User: The target is vertebrate cellular retinoic acid-binding protein 1.

Target sequence: MPADFNGKWTLESSDKFEDYLKTLNIDFATRKIAISLSQTKVIVQDGDKFDFKTLSTFRNYEHAFTVGVEWDEYTKGLDNRHVKSLVRWEGDTLVCTQKGEKCNRGWKHWIEGDKLYLELTCEDVICVQVFKRK

Starting minibinder: SEEEKEEIREAMIELVRERFRDKVKEELKKKGSPAADNDEAIEKIVSPWVEKKRDAIKNLEDFIKVMKEIFDN

In silico complex, binder last:
Amino acid sequence: MPADFNGKWTLESSDKFEDYLKTLNIDFATRKIAISLSQTKVIVQDGDKFDFKTLSTFRNYEHAFTVGVEWDEYTKGLDNRHVKSLVRWEGDTLVCTQKGEKCNRGWKHWIEGDKLYLELTCEDVICVQVFKRK
Amino acid sequence: SEEEKEEIREAMIELVRERFRDKVKEELKKKGSPAADNDEAIEKIVSPWVEKKRDAIKNLEDFIKVMKEIFDN
Repeated sequence: MPADFNGKWTLESSDKFEDYLKTLNIDFATRKIAISLSQTKVIVQDGDKFDFKTLSTFRNYEHAFTVGVEWDEYTKGLDNRHVKSLVRWEGDTLVCTQKGEKCNRGWKHWIEGDKLYLELTCEDVICVQVFKRK
Repeated sequence: SEEEKEEIREAMIELVRERFRDKVKEELKKKGSPAADNDEAIEKIVSPWVEKKRDAIKNLEDFIKVMKEIFDN
């Protein structure tokens, strides 16, 4: 039984997010703006089908995927790259690989206690963000 | 530094421009207008609006306010 990600989650802390943005070649000024923005995630989960809605000062947008089904993702508004994205379960952790130009790019989501964790990976950088349930 | 602050300010203005351009393009597509695929036509709408907002965007708080204005329609 996969973990239950359903809910509204507000960013509580972020570690190495600017370093992660550097691996994506985000310019200095944009990085400084990005690390100052608030984030809220609204997740709707129905089994292996997910709808992630990101509410930020910058943009509200929605991503839908099904675990095991690869899709073409365009990272519009971040680094504007095309990647082949695939999400798999590893235990109770959602693990996404984002195959494209950048090596070792992906993310993981899991729940620990009452917190939602996001691990963002690109090249040799690992960024960890922690969200609390709203 | 003052140079870094101005660089950040210019980046904020460019992010506002990009967001408004996307908004204008989205609205044109909803109307079925061929202008939605005409970059020159879109820029004729976007540039004057952004230039009016340029002096209003001095810091992060101003930026957030303007972005919310665009985002919330």

Advisor: All structures and binding outcomes here are computed predictions, with no experimental measurement behind them.

User: What do A11W and M12W do to the binder?

Advisor: Their predicted effect is strongly negative. In binder helix 1, Ala11 rests against target Ala29 and Met12 against target Ile33. With two tryptophans, no reliable binding arrangement emerges, perhaps because there is too little room against the target helix. The starting design remains the template, the base for further mutations.

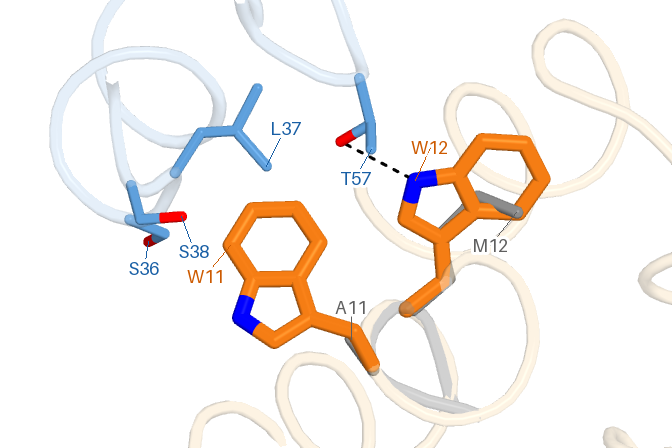
A11W and M12W near target Ser36, Leu37, Ser38 and Thr57, with the old binder overlaid on the new pose, old side chains gray, new ones orange and target residues blue. Dashes in these pictures mark polar contacts in a single prediction; some don't hold up in repeat predictions, and the text doesn't count them.

User: What about E10Q?

Advisor: The predicted effect is neutral. Neither glutamate nor glutamine at this helix 1 position steadily touches the target, so the charge seems to matter little. The template stays.

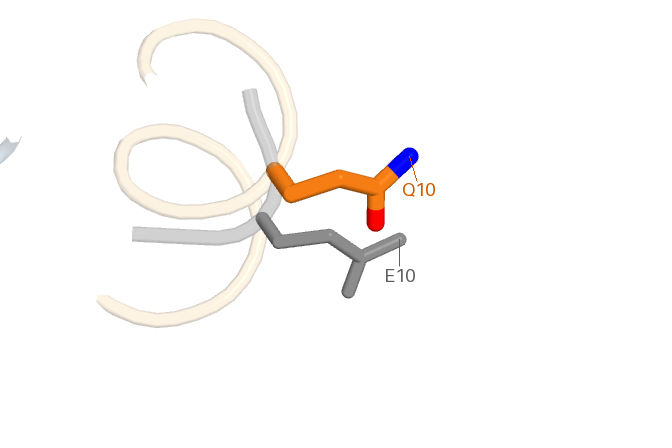
E10Q, with no target residue close enough to draw.

User: How do I8Y, D22T and M67K fare?

Advisor: The prediction is sharply negative, and the variant is dropped. Binder Ile8 nestles among target Phe28, Ala29, Lys32 and Ile33. Binder Asp22 only grazes target Arg59 and Lys76, as Met67 does Thr57 and Phe58. The mutated binder cannot be placed confidently. Tyrosine may overfill the space around position 8, though the other mutations could contribute.

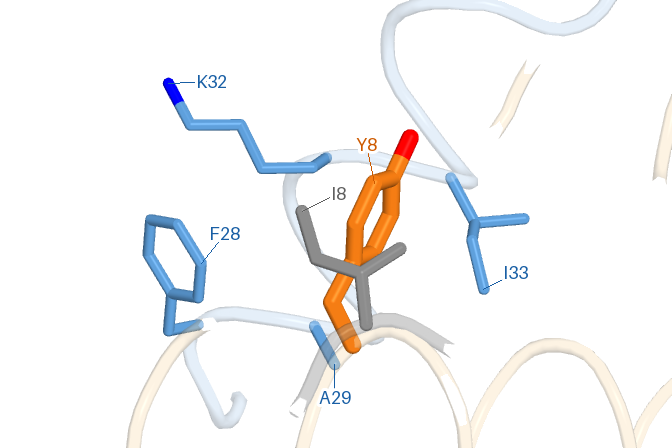
I8Y with target Phe28, Ala29, Lys32 and Ile33.

User: And F20Y with S47D?

Advisor: This pair is predicted to make essentially no difference. The positions, in binder helices 1 and 2, have no lasting target contact before or after. Neither mutation is kept.

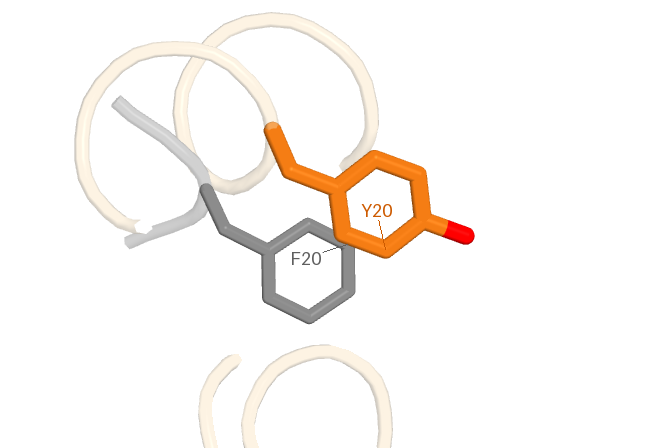
F20Y, with no target residue within drawing range.

User: What happens with I8F and L15F?

Advisor: A large negative effect is predicted, so the template stands. Ile8 fits against the target helix, while binder Leu15 bridges target Ile33 and Phe58. With phenylalanines, the binder finds no convincing placement. Both positions remain hydrophobic, which suggests that size and shape matter too.

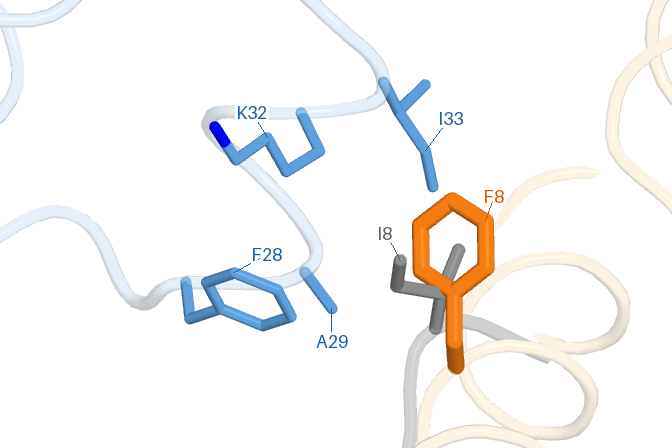
I8F with target Phe28, Ala29, Lys32 and Ile33.

User: What about W49K with I64V?

Advisor: The predicted effect is positive. In binder helix 3, the smaller Val64 keeps the contact Ile64 has with target Thr57, while elsewhere binder Glu7 leaves target Phe28. Position 49, in helix 2, has no steady target contact as either residue. These contacts do not explain the gain, and neither mutation can be credited alone. Both enter the template.

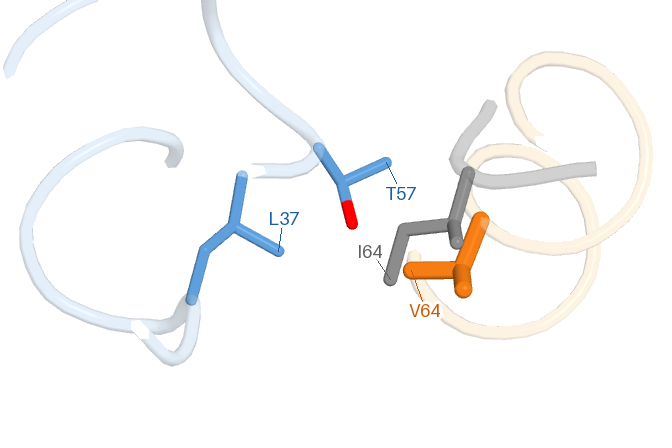
I64V with target Leu37 and Thr57.

User: How about S47D, L60E and V64I?

Advisor: Together they have a negative predicted effect and are discarded. Leu60, in binder helix 3, lies against target Ser36 and Leu37, whereas glutamate only brushes Ser36. Ile64 reaches target Leu37 as well as Thr57, binder Ile8 loses target Ile33, and position 47 stays out of contact. Trading hydrophobic packing for a charge at position 60 is a plausible cost, but it is not isolated.

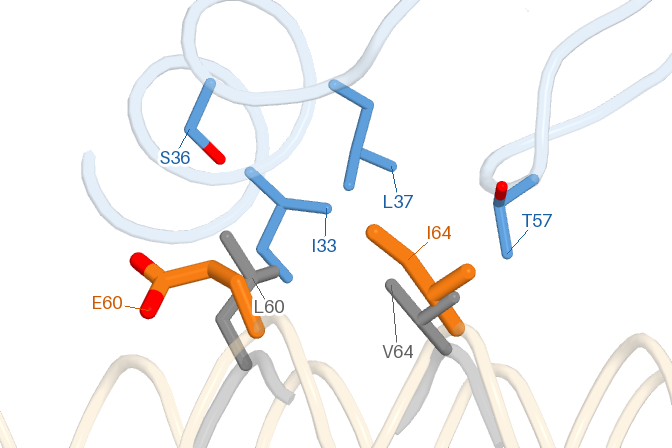
V64I and L60E with target Ile33, Ser36, Leu37 and Thr57.

User: What do E4F and E7D do?

Advisor: The computed effect is heavily negative, leaving the template as it is. Early in binder helix 1, Glu4 leans on target Phe28 and Glu7 on target Ala29. The variant has no dependable pose. Glutamate's flexible stem may fit here better than a bulky ring or a shorter acid, but either mutation could be responsible.

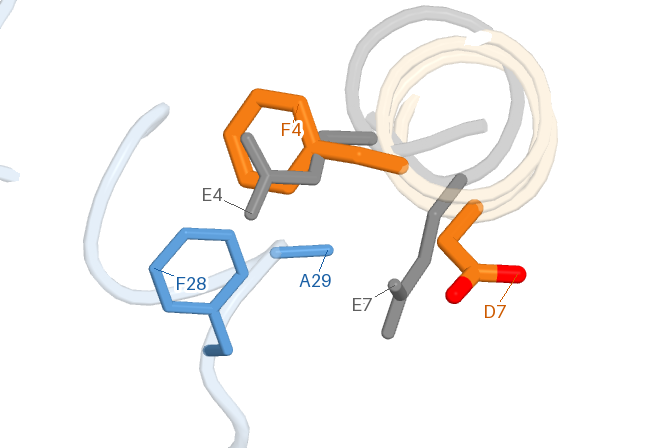
E4F and E7D with target Phe28 and Ala29.

User: And I8K with A11G?

Advisor: This variant is strongly negative in the predictions and is set aside. Ile8 and Ala11 meet the largely nonpolar patch around target Ala29, and without them no trustworthy pose appears. Lysine would bring a charge into that patch, while glycine removes a methyl group and may loosen the binder helix.

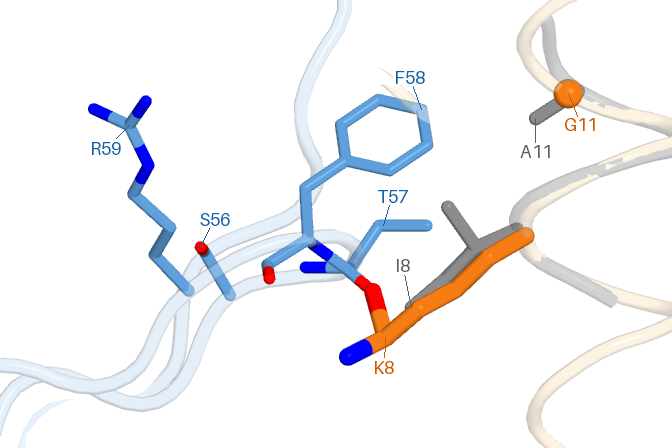
I8K and A11G near target Ser56, Thr57, Phe58 and Arg59, with the old binder overlaid on the new pose.

User: What comes of M12W, L15Q and R19A?

Advisor: Their predicted effect is very negative, so none is retained. Binder Met12 and Leu15 both cover target Ile33, and binder Arg19 lightly touches the target loop around Phe58. The variant's placement is uncertain. Added bulk at position 12 and polarity at position 15 could spoil the hydrophobic face, and losing arginine may also count.

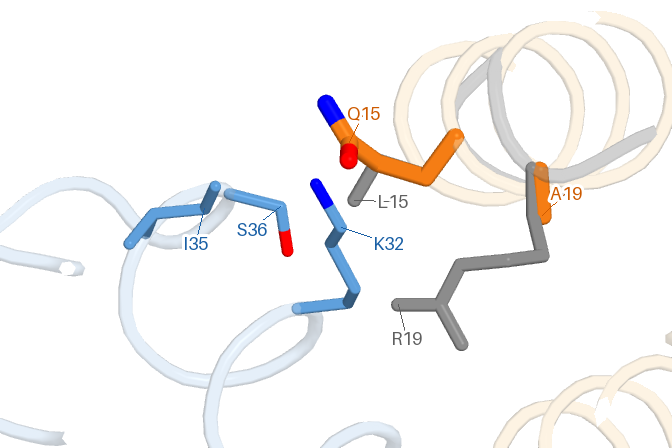
L15Q and R19A near target Lys32, Ile35 and Ser36, with the old binder overlaid on the new pose.

User: How do E4T, L15F and E18D fare?

Advisor: The prediction shows a large negative effect. Thr4 still meets target Phe28. Phe15 keeps leucine's contacts with target Ile33 and Phe58 and adds Thr30 and Arg59. Asp18 preserves Glu18's salt bridge to target Arg59 but loses the packing against it. Both variants containing L15F fare poorly, hinting that the ring fits badly despite its reach, though neither isolates it. The template is unchanged.

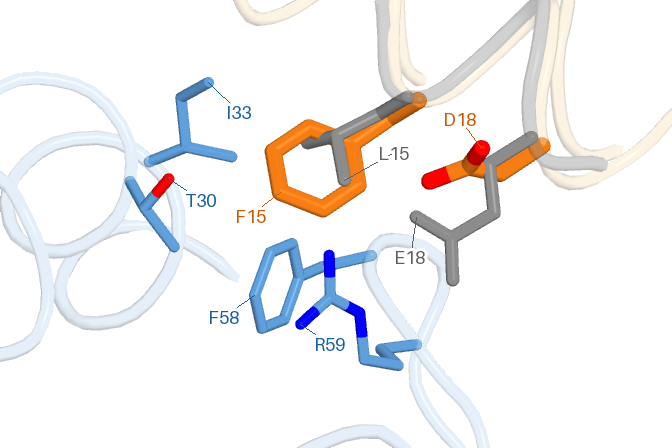
L15F and E18D with target Thr30, Ile33, Phe58 and Arg59.

User: What about M12K with V64I?

Advisor: Here the predicted effect is negative, and the pair is dropped. Lys12 still touches target Ile33, but puts a charge beside that hydrophobic residue. Ile64 again adds target Leu37. Binder Arg19 gains a hydrogen bond to the target's Thr57 backbone, while binder Glu7 approaches the like-charged target Asp27. Either charge placement might hurt, as might undoing I64V.

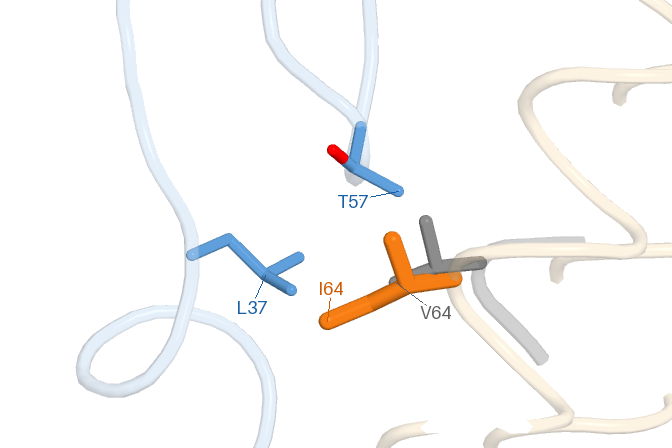
V64I with target Leu37 and Thr57.

User: What does F63Y do?

Advisor: It has a positive predicted effect. Phe63, in binder helix 3, contacts target Ile33. Tyrosine instead lies against target Thr57 and hydrogen-bonds to its backbone, so the added hydroxyl probably anchors the ring to that loop. Binder Leu15 gains target Arg59, binder Arg19 bonds to the target's Ser56 backbone, and binder Lys68 replaces Val64 against Thr57. This variant becomes the template.

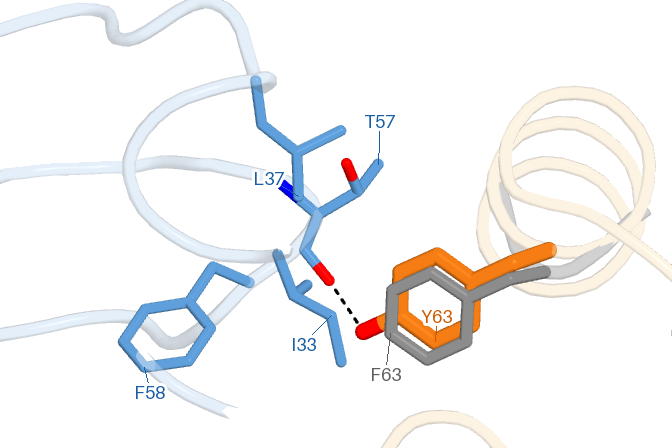
F63Y with target Ile33, Leu37, Thr57 and Phe58.

User: And Y63I?

Advisor: The predicted effect is steeply negative. Isoleucine cannot make tyrosine's hydrogen bond and only skims target Leu37 and Thr57. Binder Leu60 picks up target Ile33, but Ile8 and Leu15 lose it, and Arg19 loses its bond to target Ser56. Tyrosine's reach and hydroxyl appear to help seat the wider interface, and it stays.

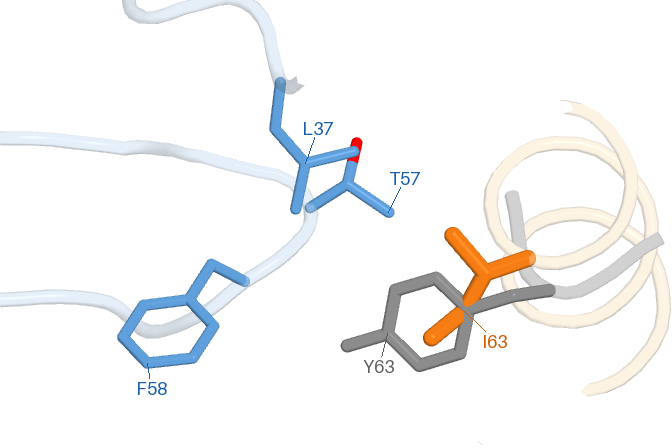
Y63I with target Leu37, Thr57 and Phe58.

User: What happens with K30A, D62G and I70N?

Advisor: The computed effect is positive, and all three join the template. Position 30 in binder helix 1 and positions 62 and 70 in helix 3 make no steady target contact before or after. Binder Ala11 loses its contact with target Ala29. The contacts leave this improvement unexplained.

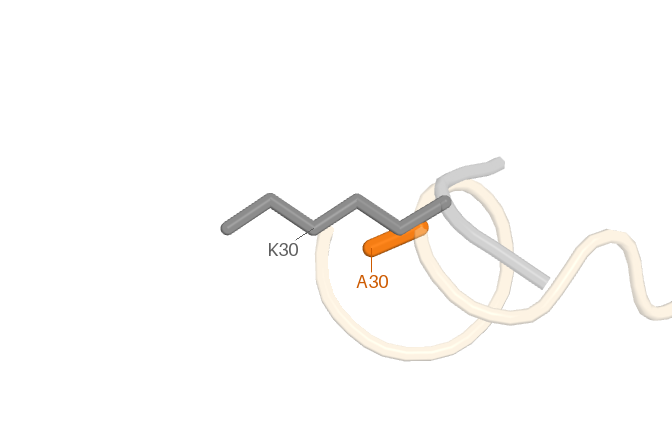
K30A, with no target residue near enough to show.

User: How about E4W, V64A and D72N?

Advisor: They are predicted to have a strongly negative effect, so the template holds. Trp4 loses Glu4's contact with target Phe28. Val64 grazes target Leu37 and Thr57, and Ala64 only Thr57. In the binder's tail, Asn72 lacks the backbone hydrogen bond that Asp72 makes to target Asn60. Losing contacts at both ends of the binder may explain the decline.

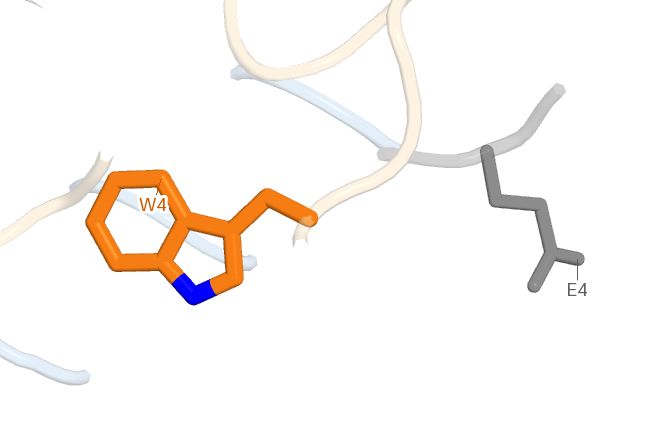
E4W, with the old binder overlaid on the new pose and no target residue close enough to draw.

User: Which design is best overall?

Advisor: The template carrying K30A, W49K, D62G, F63Y, I64V and I70N. Its predicted improvement over the start is large, and its interface is modelled with confidence.

Final sequence: SEEEKEEIREAMIELVRERFRDKVKEELKAKGSPAADNDEAIEKIVSPKVEKKRDAIKNLEGYVKVMKENFDN

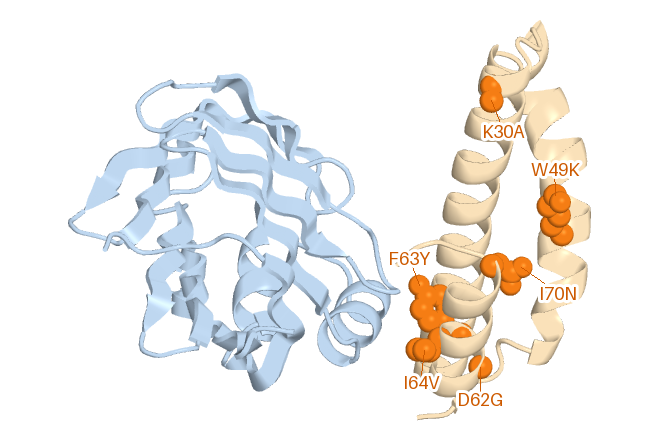
The final complex, with the target pale blue, the binder pale orange and side chains that differ from the start as orange spheres.

User: What does this target want from a binder?

Advisor: The predictions favor moderately sized hydrophobic side chains on binder helix 1: Ile8 among target Phe28, Ala29, Lys32 and Ile33, Met12 on Ile33, and Leu15 spanning Ile33, Phe58 and Arg59. Around them, binder Glu4 and Glu7 meet target Phe28 and Ala29, and Leu60 covers target Ser36 and Leu37.

At the target loop, they favor polar partners. The clearest case is binder Tyr63, bonded to the target's Thr57 backbone. Binder Glu18 pairs with target Arg59, Arg19 bonds to target Ser56 and Asn60, and Asp72 makes a backbone bond to Asn60.

They disfavor isoleucine at binder position 63. Combined mutations also argue, less specifically, against aromatic bulk at positions 4, 8, 11, 12 and 15, and against charges at 8, 12 and 60.